Interviewer: A phenylalanine in a loop stands out at this site on ribosome-binding factor A from Chloroflexota. The target sequence is: MAVPTRRQRRVNAVIRQALSELLQRDVADPRIGFATVTDVDTTSDLRQAHVYVSFLGTPEEQKEGLTALRKATSYLRRQLADMVYLRYVPELFIHLDESTERGLRIDRILDDLAISPEQEEE

The starting binder, a nanobody numbered sequentially rather than by an antibody scheme, is: QVKLEESGGGLVQAGRSLRLSCAASEHLSSFSAMGWFRQAPGKERESVAVITIRSGITSYADSVKGRFTISRDNAKKTLYLQMNSLKPEDTAVYYCAARARDPSGYISWGQGTQVTVSS

Predicted complex (target, then binder):
Amino acid sequence: MAVPTRRQRRVNAVIRQALSELLQRDVADPRIGFATVTDVDTTSDLRQAHVYVSFLGTPEEQKEGLTALRKATSYLRRQLADMVYLRYVPELFIHLDESTERGLRIDRILDDLAISPEQEEE
Amino acid sequence: QVKLEESGGGLVQAGRSLRLSCAASEHLSSFSAMGWFRQAPGKERESVAVITIRSGITSYADSVKGRFTISRDNAKKTLYLQMNSLKPEDTAVYYCAARARDPSGYISWGQGTQVTVSS
Repeated sequence: MAVPTRRQRRVNAVIRQALSELLQRDVADPRIGFATVTDVDTTSDLRQAHVYVSFLGTPEEQKEGLTALRKATSYLRRQLADMVYLRYVPELFIHLDESTERGLRIDRILDDLAISPEQEEE
Repeated sequence: QVKLEESGGGLVQAGRSLRLSCAASEHLSSFSAMGWFRQAPGKERESVAVITIRSGITSYADSVKGRFTISRDNAKKTLYLQMNSLKPEDTAVYYCAARARDPSGYISWGQGTQVTVSS
């Protein structure tokens, strides 16, 4: 896995926080009511964001939640455009977070929190 | 710290009903979603019913649709699960869960209440 640049880490943190907030603003689908954004990984050109999401429940329930969230990506991207001040809002690709090692996800989250998410014109 | 306490479980014959309660230590408006989950011996924990707190929209597992109803009473800070037409397959420990309305999205869990349905 390539180490993200400082700019990528900053964008990752901004998008992760905004998406987490959106999932808590009563996105009106209970199948994603316990969905948690665990990681965001943008491409180096900042045009695509790979968003990792955990869901509670059985594998089938997780698949249903993923399907529901994927159907909402255009809406989420439009909402992101109003929440983050990026010149280009990346296209969103949603993935299940199937990691059984919370330590790896926790370490990445702690790294993102150590970098203050400042809104900057690009 | 949010505390969730389940009650209402027990041993019942198939075809009978139970109502589970989950008392929260905070107003329910502190949560974006609440739900009931269950875990039977030897199986993974599964979702049973979820409600979005602000909008009141519900979702149910296919195995319980038409038999179970999730509801809440904001004044009593309590989430309910009405379980009708119980089947032996509904035997499990039932857990209440609540998701915090903040950027962390922290999920609080109750200790669980046993429901046993005899044939």

What surrounds that phenylalanine?

Designer: It is the target's Phe34, with Ala28 and Pro30 along the same loop and Gln24, Arg25 and Asp26 in the preceding helix. All structures and binding outcomes here are computed, not measured. Each variant is compared with the reference, the best binder so far.

Interviewer: If you try Ser32→Arg in CDR1 and Val50→Ala in CDR2, what do you anticipate?

Designer: A large predicted decline, with no reliable pose. In the reference, Ser32 rests against the target's Gln24, and Val50 against its Pro30 and Phe34. Arginine may crowd the first spot, while alanine may leave a hydrophobic gap at the second.

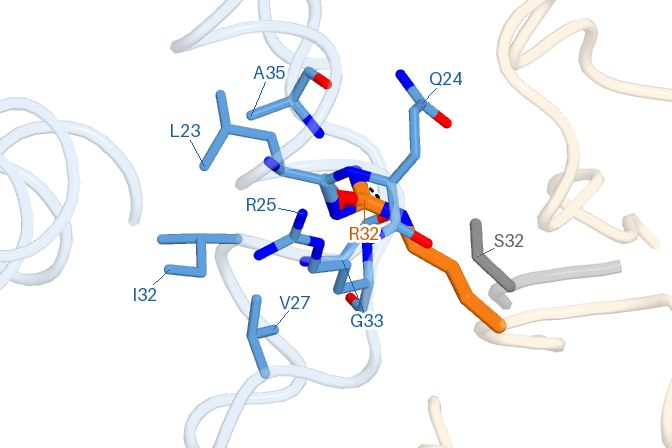
Ser32→Arg near the target's Gln24 and Val27, with the old side chain gray, the new one orange and target residues blue. Dashes in these pictures mark polar contacts in a single prediction; only those that persist from model to model count as bonds in the text.

Interviewer: Might Ser32→Gly, Thr52→Val, Ser55→Asp and Arg101→Gly bind more poorly?

Designer: Yes, poorer binding is expected. Positions 32 and 52 loosen against the target's Gln24 and Pro30, and Arg101's salt bridge to its Asp26 disappears. Asp55 remains peripheral. The binder's Pro103 gains packing on target Gln17, but both it and Arg99 lose a hydrogen bond.

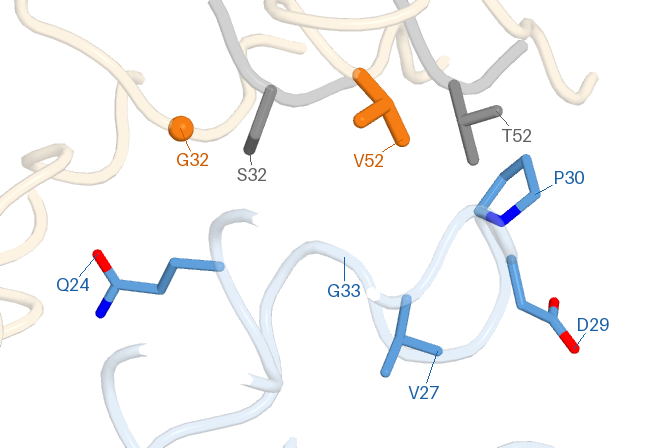
Thr52→Val and Ser32→Gly beside the target's Gln24, Val27 and Pro30.

Interviewer: Is complex formation favoured or disfavoured by Thr52→Ala with Ser104→Gly?

Designer: Disfavoured in the prediction. Ala52 keeps threonine's contact with the target's Pro30 and adds Val27, while Gly104 gains a backbone hydrogen bond to its Gln24. Those contacts don't explain the decline.

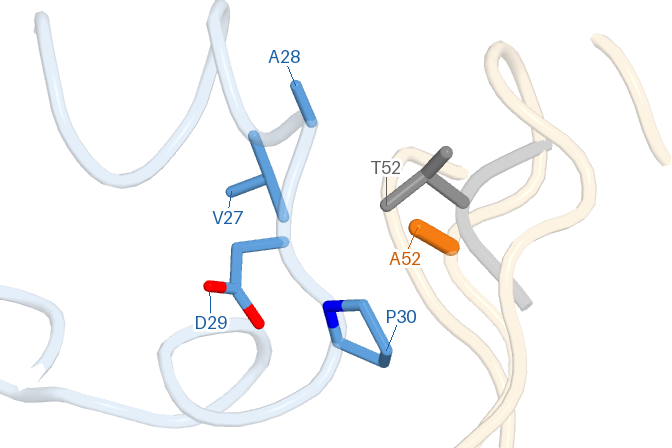
Thr52→Ala by the target's Val27, Ala28 and Pro30.

Interviewer: What would you anticipate from Thr52→Val with Ser59→Gly?

Designer: A predicted decline, and the variant has no dependable pose. Both original CDR2 residues lie against the target's Pro30. Changing them together may weaken that patch, but I can't separate their effects.

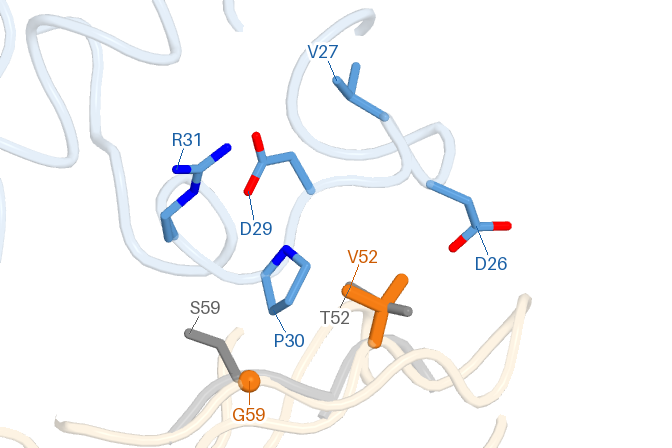
Thr52→Val and Ser59→Gly near the target's Pro30, with the variant laid onto the reference pose.

Interviewer: Should Thr58→Ile, Arg99→Asp, Asp102→Gly and Gly105→Ser weaken binding?

Designer: Yes, much poorer binding is expected, with no trustworthy pose. Thr58 and Gly105 only graze the target, and Asp102 bonds to its Gln24 through backbone. Arg99 in CDR3 lies against target Phe34 and hydrogen-bonds to the backbone of Gly33 and Ala35. Short, negative aspartate cannot donate such bonds, making it a plausible culprit.

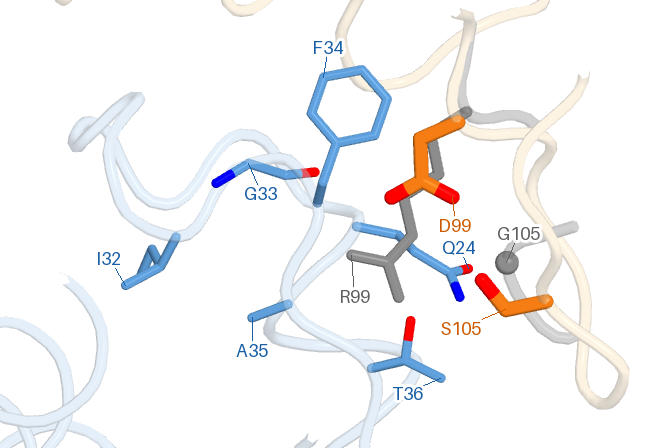
Arg99→Asp and Gly105→Ser near the target's Gly33, Phe34 and Ala35, with the variant laid onto the reference pose.

Interviewer: Do Arg54→Lys and Ser55→Trp favour or disfavour the complex?

Designer: They are predicted to favour it, so this becomes the reference. Lys54 gives up arginine's salt bridge to the target's Asp26, but Trp55 packs against its Ala28, which serine hardly reaches. The binder's Thr52 also gains a hydrogen bond to Ala28's backbone, and Arg99 settles against target Gln24. Covering the loop with a broad ring may outweigh the lost charge pair.

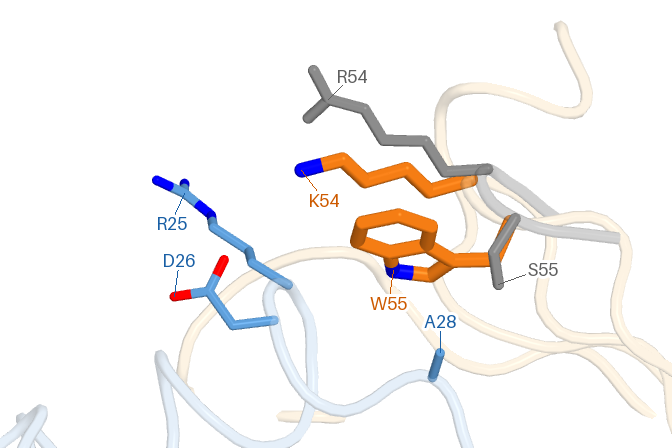
Ser55→Trp and Arg54→Lys beside the target's Arg25, Asp26 and Ala28.

Interviewer: What outcome do you anticipate for Trp55→Ser, Ile57→Ser and Arg99→Lys?

Designer: A large predicted decline. Ser55 loses the packing on the target's Ala28. Ser57 trades its own packing there for a hydrogen bond to Ala28's backbone, while Thr52 loses one. Lys99 keeps target Phe34 and Ala35 but drops arginine's contacts with Gln24, Gly33 and Thr36. Any of these losses could contribute.

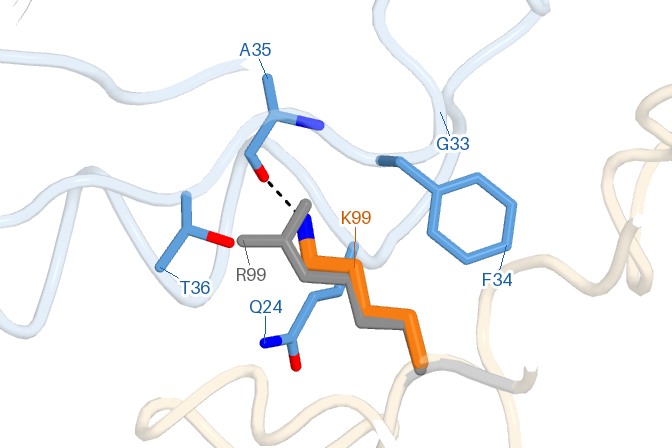
Arg99→Lys near the target's Gly33, Phe34 and Ala35, with the reference binder laid onto the variant's pose.

Interviewer: Might the variant with Trp55→Leu, Ala98→Pro and Gly105→Asn bind more poorly?

Designer: Yes, far more poorly in the prediction, which yields no convincing pose. Leucine offers less surface than tryptophan for the target's Ala28. Ala98 and Gly105 make little contact, so their replacements may instead distort CDR3, since proline and asparagine restrict the backbone more.

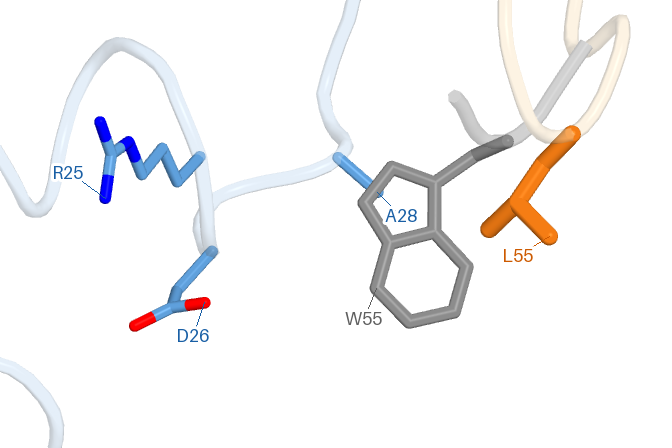
Trp55→Leu near the target's Arg25, Asp26 and Ala28, with the variant laid onto the reference pose.

Interviewer: Is the complex favoured or disfavoured by Thr52→Ile, Ile57→Ser, Arg101→Ala and Pro103→Ser?

Designer: Favoured, according to the model, and all four carry forward. Ile52 gives up threonine's contacts with the target's Ala28 and lies against Asp29 and Pro30. Ser57 now bonds to Ala28's backbone while still touching Pro30. The two positions seem to exchange polar and greasy roles. Positions 101 and 103 are marginal both before and after.

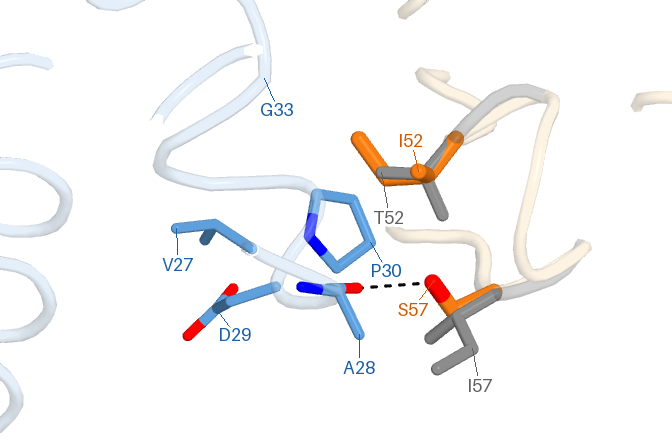
Thr52→Ile and Ile57→Ser along the target's Ala28, Asp29 and Pro30.

Interviewer: If you try Ile52→Thr with Ala98→Gly, what do you anticipate?

Designer: A steep predicted decline. Thr52 retains the target's Pro30 but loses Asp29, suggesting that isoleucine's longer hydrocarbon chain fits better. Position 98 only brushes target Phe34 either way, though glycine could loosen the base of CDR3.

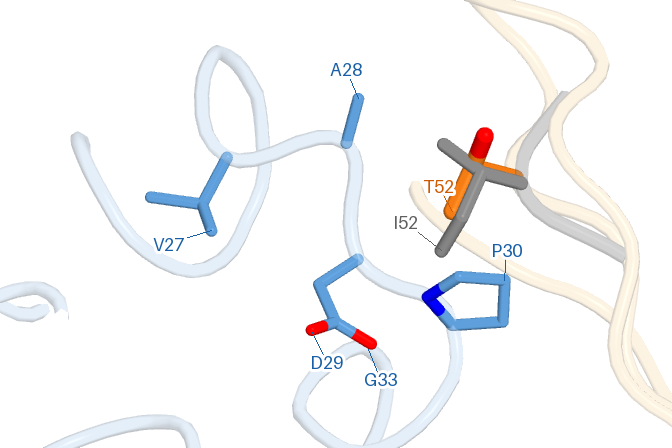
Ile52→Thr beside the target's Asp29 and Pro30.

Interviewer: Would you expect poorer binding from Thr58→Leu, Ser59→Gly and Arg99→Lys?

Designer: No, it is predicted to bind better, and it becomes the reference. Position 58 stays at the edge of the target's Pro30, and Gly59 loses serine's packing there. Lys99 again keeps only target Phe34 and Ala35. Elsewhere, the binder's Glu44 gains packing on target Pro59, and Asp102 a backbone hydrogen bond to Gln24, so a subtle repositioning may help. Gly59 and Lys99 both appear in losing variants too, so their context seems to matter.

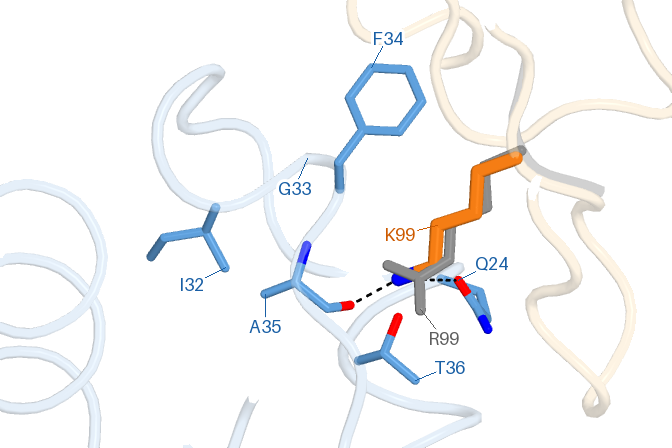
Arg99→Lys among the target's Gln24, Phe34, Ala35 and Thr36.

Interviewer: Do Gly35→Ser and Leu58→Pro favour or disfavour complex formation?

Designer: They strongly disfavour it in the prediction, leaving no reliable pose. The binder's Gly35 sits at the fringe of the target's Phe34, where a side chain may get in the way. Leu58 hardly touches the target, but proline could disturb the binder's backbone there.

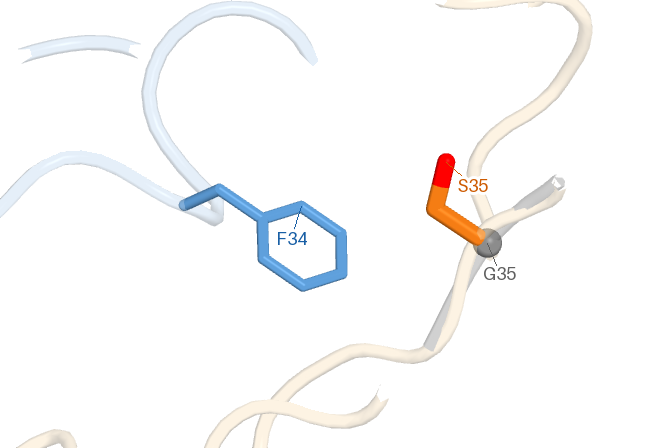
Gly35→Ser by the target's Phe34, with the variant laid onto the reference pose.

Interviewer: What would you anticipate with Ile52→Ser and Ile107→Thr?

Designer: A large predicted decline. In this reference, Ile52 spans the target's Ala28, Asp29 and Pro30, whereas serine only skims Val27. Thr107 keeps target Phe34 but loses Leu56, and the binder's Lys54 loses a hydrogen bond to the backbone of target Arg25. Both replacements are smaller and more polar, which probably thins the hydrophobic packing.

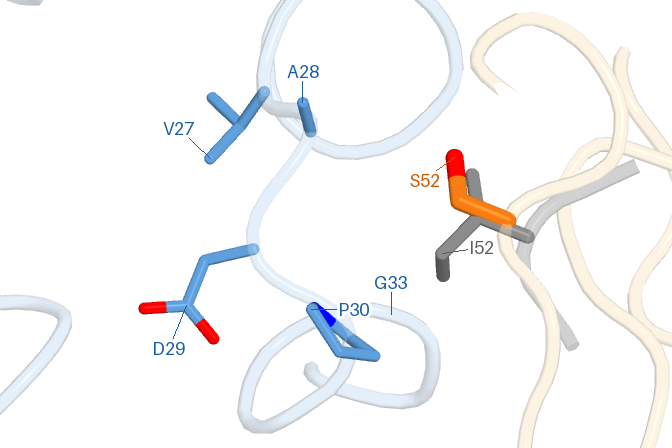
Ile52→Ser beside the target's loop from Val27 to Pro30.

Interviewer: Might Gly35→Arg, Ser104→Thr and Gly105→Ser make a poorer binder?

Designer: Yes, a much poorer one is expected, without a credible pose. The original residues make only glancing contact: Gly35 with the target's Phe34, Ser104 with Gln24, and Gly105 with Gln24 and Thr36. Every replacement adds bulk, so crowding or a strained loop is plausible.

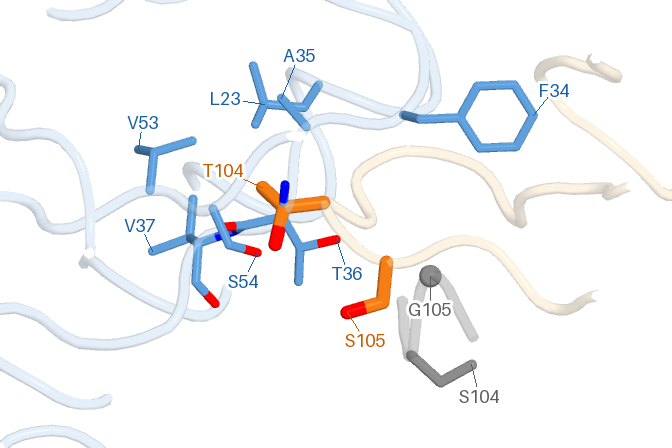
Ser104→Thr and Gly105→Ser near the target's Phe34, Ala35 and Thr36, with the variant laid onto the reference pose.

Interviewer: Is the complex favoured or disfavoured by Ser32→Lys, Asp102→Pro, Ser103→Asp and Gly105→Ser?

Designer: Strongly disfavoured in the model. Lys32 still lies against the target's Gln24 but exchanges serine's hydrogen bond there for one to Val27's backbone. Pro102 loses the backbone bond to Gln24, and Asp103 loses serine's bond to target Gln17. Ser105 remains marginal. The binder's Lys99 gains a bond to target Thr36, apparently too little to compensate.

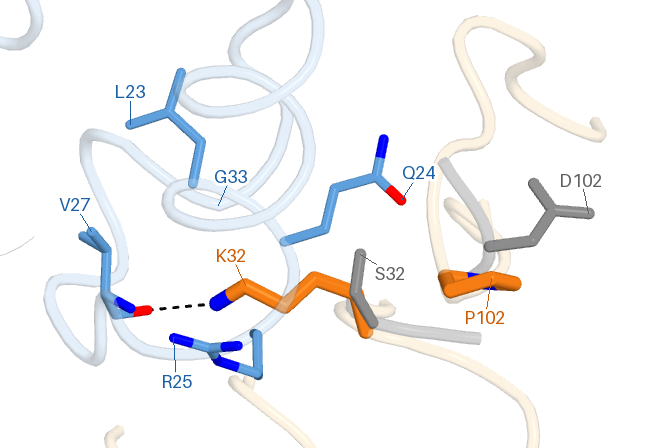
Ser32→Lys and Asp102→Pro around the target's Gln24 and Val27.

Interviewer: Which design comes out best overall?

Designer: The reference carrying Thr52→Ile, Arg54→Lys, Ser55→Trp, Ile57→Ser, Thr58→Leu, Ser59→Gly, Arg99→Lys, Arg101→Ala and Pro103→Ser. It is predicted to bind far better than the start, with a confidently modelled interface. Its sequence is: QVKLEESGGGLVQAGRSLRLSCAASEHLSSFSAMGWFRQAPGKERESVAVIIIKWGSLGYADSVKGRFTISRDNAKKTLYLQMNSLKPEDTAVYYCAAKAADSSGYISWGQGTQVTVSS

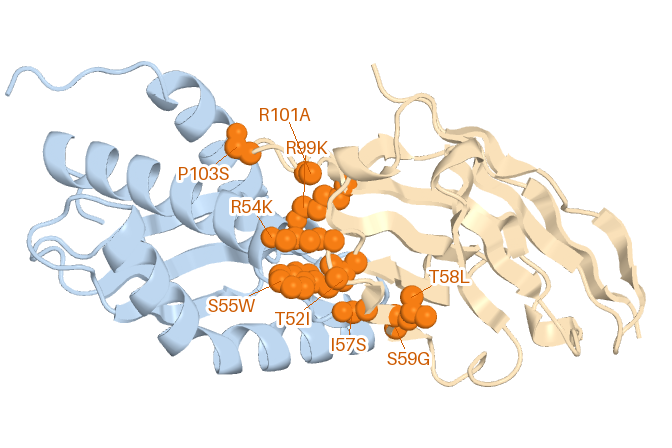
The final complex, with the target pale blue, the binder pale orange and side chains that differ from the start as orange spheres.

Interviewer: So what does this target want from a binder?

Designer: The predictions favour a largely hydrophobic cradle for its Phe34, formed by the binder's Ala33, Phe37, Val50, Ala97, Ile107 and Lys99, with Phe37, Ile107 and Trp109 also covering target Leu56. Along the target's Ala28 to Pro30, they favour a sizeable aliphatic residue at 52, a broad aromatic at 55 and, alongside those, a small hydrogen-bonding residue at 57.

The favoured polar contacts are hydrogen bonds rather than salt bridges to Asp26. The binder's Lys54 and Trp55 bond to the backbone of target Arg25, and a long, positive residue at 99 reaches that of Ala35. Ser32 and Asp102 hold target Gln24, and Ser103 holds Gln17.

The predictions argue against shrinking 52 or 55, putting an acid at 99, adding side chains at the binder's Gly35 or Gly105, and replacing Ser32 or Ala98. Since every variant combines replacements, these preferences for individual positions remain inferences.